Biochemist: The target is a DUF7673 family protein from Pseudomonadota, possibly just one domain of it. Its sequence: MAHLIEQMAYVGQTPWHGLGNQLSACKSTKGAEALTRLITIAKRDTGQSKRVADFLLSWWNATSCGGFDLTDLWSVDAEIADDMLVVIGLIRETRAYPDTLGTEVHAQFKALVALWRPALCDA

The starting binder is a nanobody, numbered sequentially rather than by an antibody scheme: EVQLVESGGGTVQPGGSLRLSCEVSGTSAEILSLGWDRQAPGKQRELVATIDSYGGANYADSVKGRFAISRDKDKNTVYLEMNNLKPEDTAVYYCDVLTRSYRSGARRFSWGQGTQVTVSS

The predicted pose of the binder on its target:
């Protein structure tokens, strides 16, 4: 996870389009840190992990992964809920799916889909 | 039904080169991303390179400057040019695709069966 934060920090000074994988440094530093923490939690095997995965995967594709029940904000630790709010800001500003935000973010979301929605992965 | 067929794997000496090919067929869905993963024995699968529908390429740090992904506009074929190969590149390489249904917007990942690349002296 440390290199994920470093990757996102490098992205913040370049244009979004044409480079394929970038987040704004001013806005994305907090967003990238929150996203990294949420991804880490989503890979665990707890009730909170499931709710965090539901949140992240609704951004990746709600049609195939389901939406996020907003009342699940009551059912996670306050720090997790705060990180979700930061990531909502990131989503609003980037206007992009996670798979377009860089190789590492793409790989992390592929892993989350495989873990929580394996039916969406064909071999 | 999406089908992905990899080819071009083999055994080379360190410093050598290989070109992997993957033909993607059997899909009526939108192709959002094509790419290559690899998995070495005892290691987790890792994403190596992706190419989007506009030709934008992205690479894992471990292969930047040595590998090049490209796509044939006349076919749904994606390539991975692998140069200056190292023993650490030894793995099964899988072609992958991220698709989106035009009708529903639903997304799916699909992988091929893989092609072996072995780098040894």

Where does it sit?

Structural biologist: On helices and loops around the target's Trp60, Asp99, His106 and Lys110, and along its C-terminal tail. All structures and binding outcomes here are computed, not measured. Each design is compared with the reference, the best so far, initially the starting nanobody.

Biochemist: With p.Leu98Phe and p.Ser110Ala, would the nanobody lose grip?

Structural biologist: Yes, its predicted grip loosens sharply, with no reliable pose. In CDR3, Leu98 packs against target Trp60 and Asp99, while Ser110 only grazes target Asp122. A ring may crowd leucine's space, though either edit could be responsible.

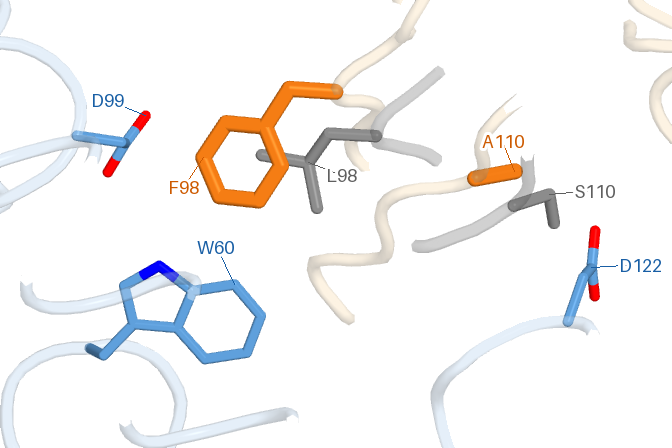
Edits p.Leu98Phe and p.Ser110Ala near target Trp60, Asp99 and Asp122, with old side chains gray, new ones orange and target residues blue. Here and below, any dashes link polar atoms that lie close in one sampled model; the description keeps to bonds found in a majority of the models.

Biochemist: Are p.Tyr59Gln and p.Leu98Tyr harmful or helpful?

Structural biologist: Very harmful, apparently; no convincing complex is predicted. CDR2's Tyr59 only brushes target Thr103, so I suspect the aromatic ring replacing Leu98.

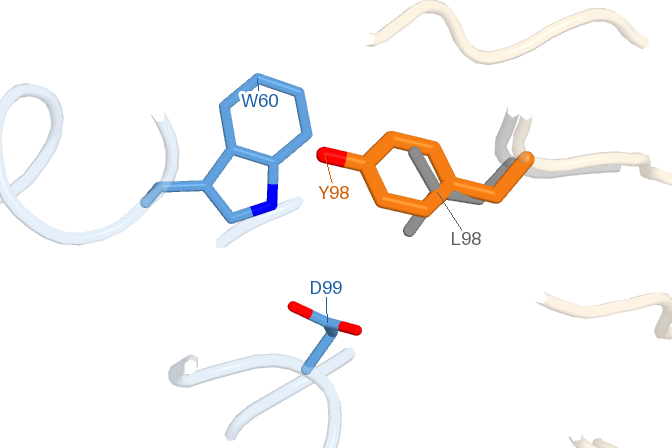
Edit p.Leu98Tyr, overlaid on the earlier pose, near target Trp60 and Asp99.

Biochemist: I only have budget for better binders. Do p.Arg107Tyr and p.Phe109Glu qualify?

Structural biologist: They don't; predicted binding plummets, leaving no dependable pose. In CDR3, Arg107 forms a salt bridge with target Asp99, and Phe109 nestles among target Trp60, His106, Lys110, Val113 and Cys121. Tyrosine lacks the charge, and glutamate would put one in a largely nonpolar pocket. Either could be costly.

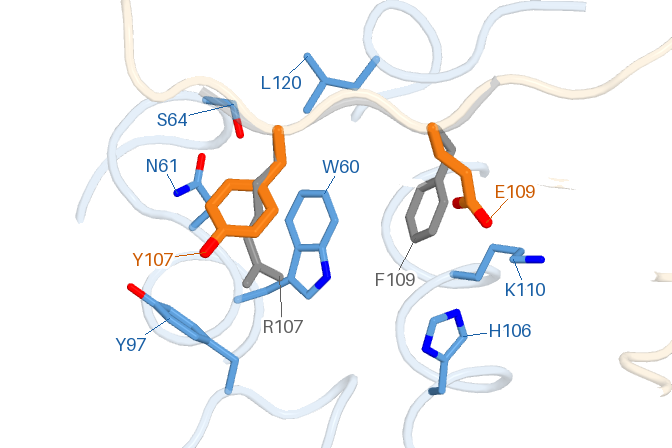
Edits p.Arg107Tyr and p.Phe109Glu, overlaid on the earlier pose, near target Trp60, Asn61, His106 and Lys110.

Biochemist: Would p.Leu98Tyr with p.Arg108Leu loosen the grip?

Structural biologist: Yes, drastically in the prediction, which finds no settled pose. CDR3's Arg108 hydrogen-bonds to the backbone of target Ala119 and pairs with target Asp122. Leucine's side chain can do neither, and the suspect ring is back at binder position 98.

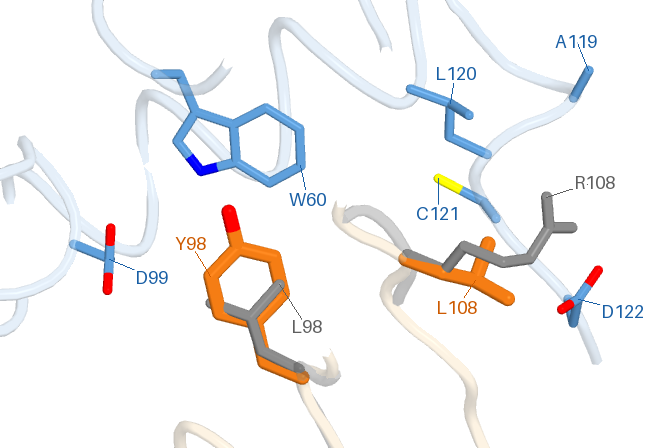
Edits p.Leu98Tyr and p.Arg108Leu, overlaid on the earlier pose, near target Trp60, Asp99, Ala119 and Asp122.

Biochemist: Do p.Ser33Ile and p.Ala106Ile harm or help?

Structural biologist: They help, apparently; predicted binding improves, and this becomes the reference. CDR1's Ser33 hardly reaches target His106, whereas isoleucine packs against it and Asp99. CDR3's Ile106, like the alanine, only skims the target. Binder Arg107 trades a backbone hydrogen bond to target Asn61 for one to Ser64. Added nonpolar surface may help, but neither edit can claim the credit.

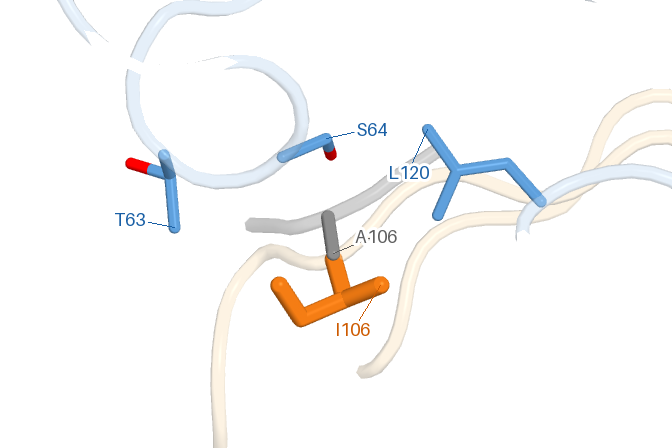
Edit p.Ala106Ile near target Thr63, Ser64 and Leu120, with the old binder overlaid on the new pose.

Biochemist: Do p.Asn58Gln and p.Leu98Trp earn a place in my budget?

Structural biologist: No; predicted binding falls steeply, without a trustworthy pose. CDR2's Asn58 makes only glancing contact with target Thr103. Every aromatic replacement for Leu98 fares badly, always alongside another edit, suggesting limited room beside target Trp60.

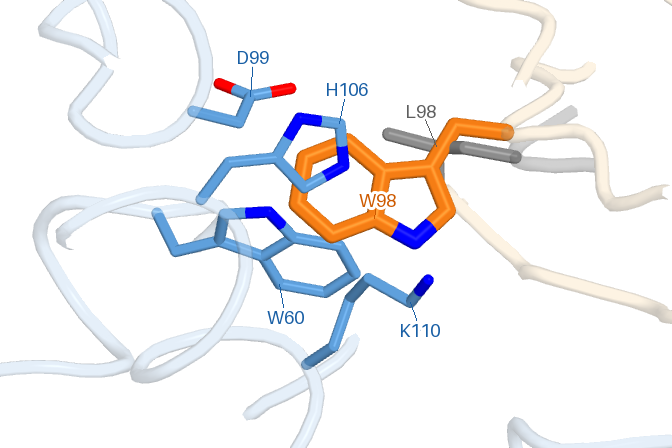
Edit p.Leu98Trp near target Trp60, Asp99, His106 and Lys110.

Biochemist: Would a design with p.Ile33Pro and p.Ser104Ile lose grip?

Structural biologist: Yes, the modelled grip is far weaker and the pose uncertain. Proline replaces the isoleucine lying against target Asp99 and His106, and might distort the backbone. CDR3's Ser104 just brushes target Thr63, where extra bulk could also interfere.

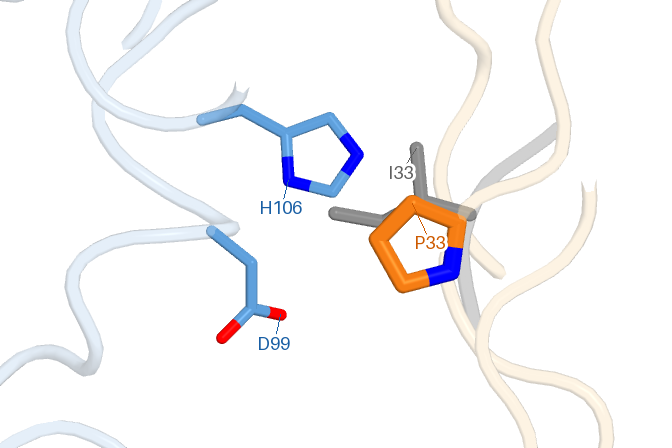
Edit p.Ile33Pro near target Asp99 and His106.

Biochemist: Are p.Ile33Ser and p.Ser101Asp harmful or helpful?

Structural biologist: Neither, apparently; predicted binding is about level, so the reference stays. Serine gives up isoleucine's packing, but binder Leu47 and Thr50 now meet target His106, perhaps compensating. CDR3 position 101 has no lasting contact either way. Ile33 therefore looks dispensable here.

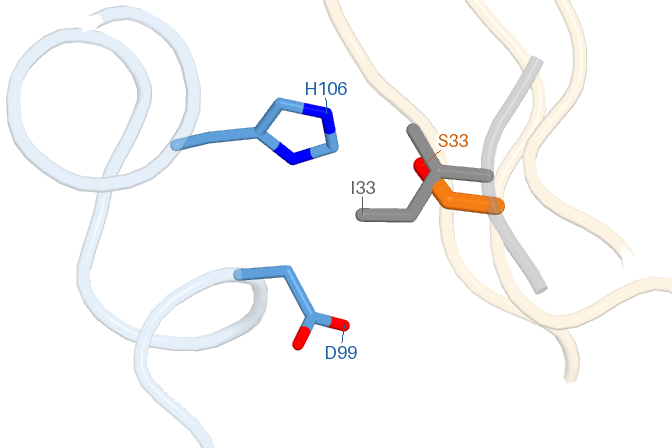
Edit p.Ile33Ser near target Asp99 and His106.

Biochemist: Does p.Ile33Ser with p.Arg100Tyr qualify as an improvement?

Structural biologist: It doesn't; predicted binding drops heavily. The pose shifts, and binder Arg107 loses its bond to target Ser64. Since Ser33 is tolerated in the previous design, suspicion falls on CDR3's Tyr100. Neither it nor the arginine steadily touches the target, so direct contacts don't explain this.

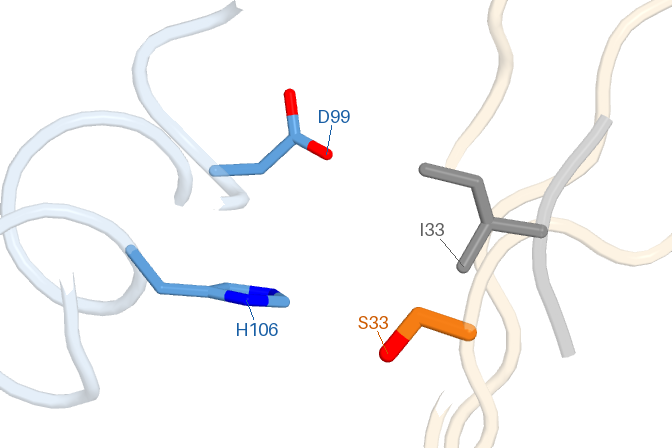
Edit p.Ile33Ser beside target Asp99 and His106.

Biochemist: Would p.Phe109Ser and p.Ser110Arg cost us grip?

Structural biologist: Yes, a great deal in the prediction, and no credible pose emerges. Serine is too small and polar to fill Phe109's pocket, which seems the likelier cause, though arginine also adds bulk beside the target's tail.

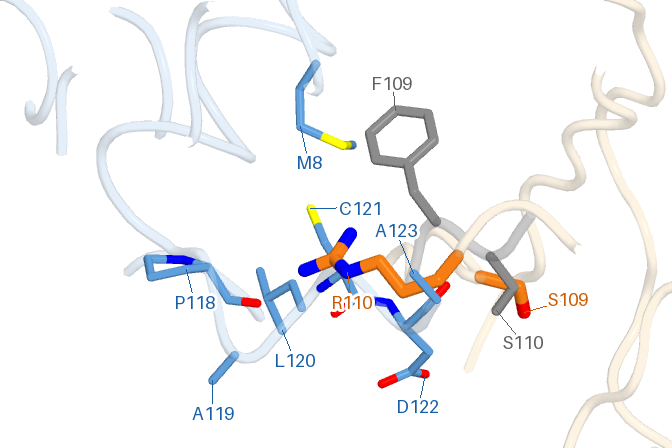
Edits p.Phe109Ser and p.Ser110Arg, overlaid on the earlier pose, near target Leu120, Cys121 and Asp122.

Biochemist: What about p.Ile33Thr with p.Arg107Gly, harmful or helpful?

Structural biologist: Very harmful, apparently; the prediction yields no reliable placement. Glycine removes Arg107's salt bridge to target Asp99 and its packing on Trp60 and Asn61. That probably outweighs threonine at binder position 33, where serine can be tolerated.

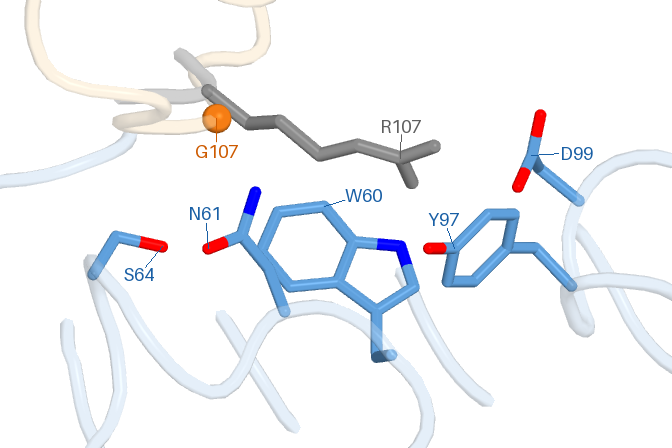
Edit p.Arg107Gly near target Trp60, Asn61, Ser64, Tyr97 and Asp99.

Biochemist: Are p.Ile106Trp and p.Phe109Asn worth my budget?

Structural biologist: No; computed binding collapses, along with confidence in the pose. Asparagine is another polar substitute for the ring lying against target Trp60 and Val113. Tryptophan might also be too large for Ile106's spot at the interface's edge.

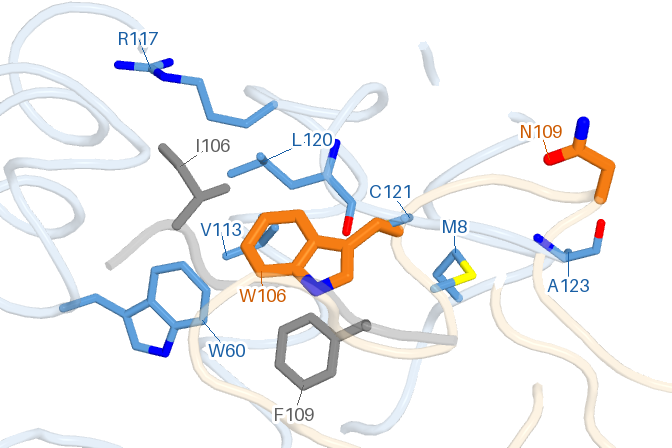
Edits p.Ile106Trp and p.Phe109Asn, overlaid on the earlier pose, near target Trp60, Val113, Leu120 and Cys121.

Biochemist: With p.Arg108Lys and p.Phe109Trp, would the grip slip?

Structural biologist: Yes, the predicted grip loosens, though less drastically. Tryptophan keeps phenylalanine's contacts. Lysine loses the bond to target Ala119 but packs on Leu120 and pairs with Asp122. The pose shifts, perhaps to fit the larger ring, but the contacts don't clearly explain the decline.

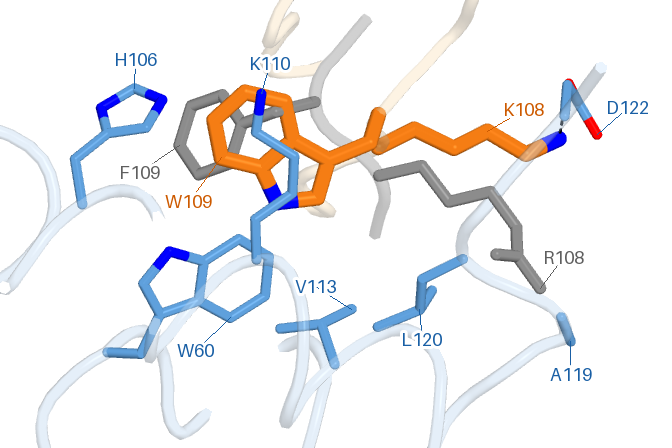
Edits p.Arg108Lys and p.Phe109Trp near target Trp60, His106, Ala119 and Asp122.

Biochemist: Do p.Arg108Ser and p.Ser110Arg hurt or help?

Structural biologist: They hurt badly, according to the prediction. Ser108 loses arginine's bond to target Ala119 and only grazes Asn61, while Arg110 merely brushes target Ala123. The nanobody shifts, pulling its Arg107 off target Trp60. Losing a tether to the tail may be responsible, though the added arginine could contribute.

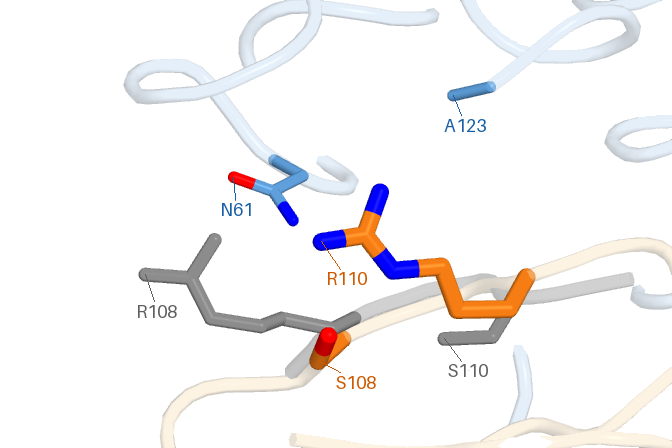
Edits p.Arg108Ser and p.Ser110Arg near target Asn61 and Ala123, with the old binder overlaid on the new pose.

Biochemist: Do p.Gly56Arg and p.Asn58Asp qualify for my budget?

Structural biologist: They qualify; predicted binding goes up, making this the reference. In CDR2, Asn58 scarcely meets target Thr103, but aspartate packs against it and hydrogen-bonds through both backbone and side chain. A carboxylate suits threonine's hydroxyl. Binder Ile33 loses its packing on target Asp99, and Arg56, like the glycine, makes no steady contact. Asp58 is the likelier contributor, though it never appears alone.

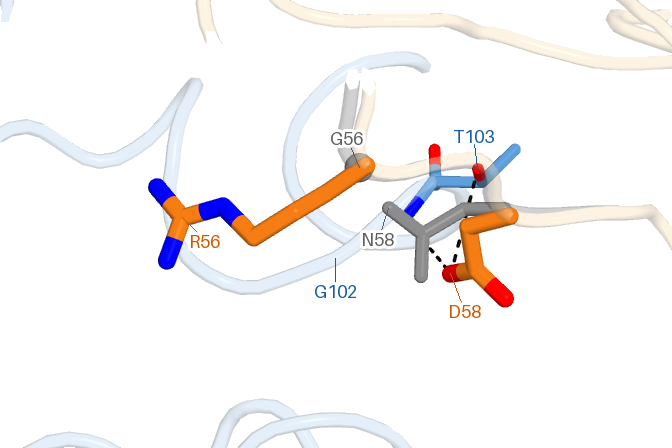
Edits p.Gly56Arg and p.Asn58Asp near target Gly102 and Thr103, with the old binder overlaid on the new pose.

Biochemist: Would p.Ser28Thr and p.Ser101Asp weaken the grip?

Structural biologist: No, the predicted grip stays about the same, and we keep the reference. These CDR1 and CDR3 positions make no lasting target contact before or after, which probably explains it.

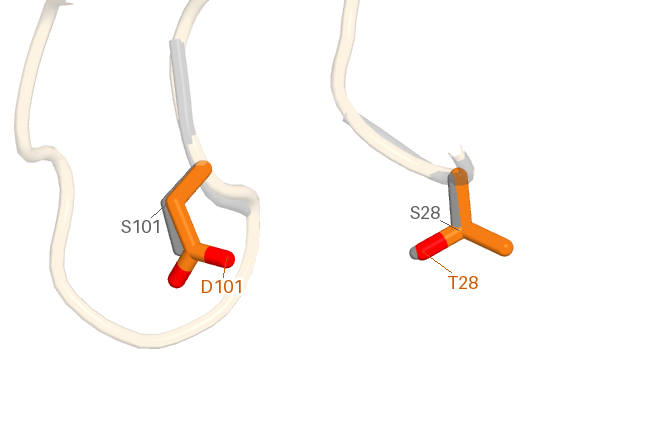
Edits p.Ser28Thr and p.Ser101Asp, with the old binder overlaid on the new pose and no target residue close enough to draw.

Biochemist: Are p.Asp52Ser and p.Arg100Gln harmful or helpful?

Structural biologist: Neither, apparently; predicted binding hardly moves, and the reference stands. CDR2 position 52 has no steady contact either way, and Gln100 only grazes target Asn61. Binder position 100 seems not to need a charge, so the earlier trouble may reflect tyrosine's shape.

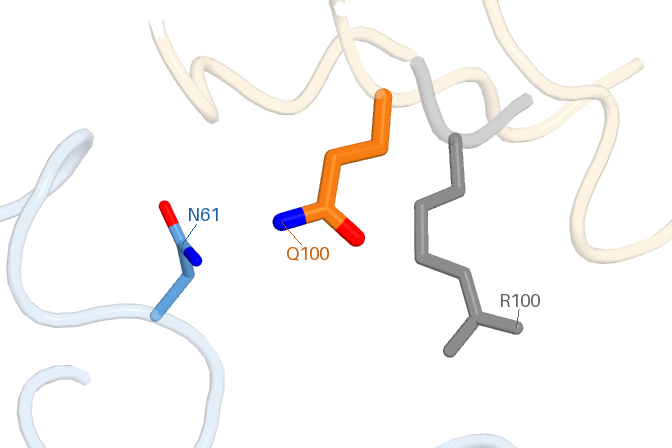
Edit p.Arg100Gln near target Asn61.

Biochemist: Which design is best overall?

Structural biologist: The one carrying p.Ser33Ile, p.Gly56Arg, p.Asn58Asp and p.Ala106Ile. It has a confidently modelled interface and is predicted to bind far better than the start. Its sequence: EVQLVESGGGTVQPGGSLRLSCEVSGTSAEILILGWDRQAPGKQRELVATIDSYGRADYADSVKGRFAISRDKDKNTVYLEMNNLKPEDTAVYYCDVLTRSYRSGIRRFSWGQGTQVTVSS

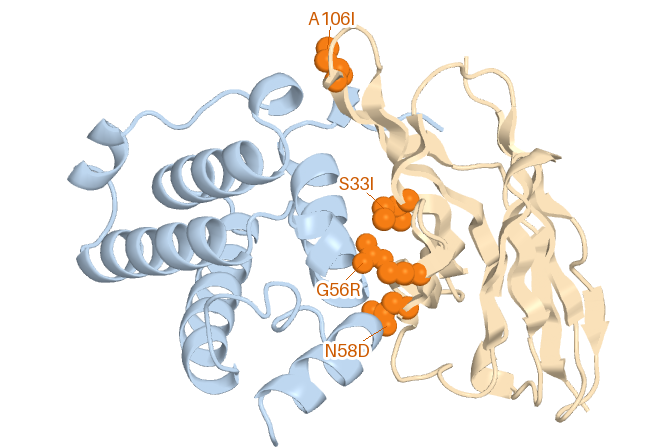
The final complex, with the target pale blue, the binder pale orange and side chains differing from the start as orange spheres.

Biochemist: So what does this target want from a binder?

Structural biologist: The predictions favor a CDR3 core with compact, nonpolar Leu98 against target Trp60, long, positive Arg107 reaching target Asp99, and aromatic Phe109 filling the pocket by target Val113. Binder Arg108 and the backbones of Phe109 and Trp111 hold the target's tail. Binder Asp37 and Asp96, never edited, pair with target Lys110.

Around that core, they favor aspartate at binder position 58 to hydrogen-bond with target Thr103, and isoleucines at 33 and 106, with 33 apparently less essential. They argue against aromatics at binder position 98, polar residues at 109, replacing Arg107 or Arg108, and probably tyrosine at 100. Because the edits come in pairs, each preference remains an inference.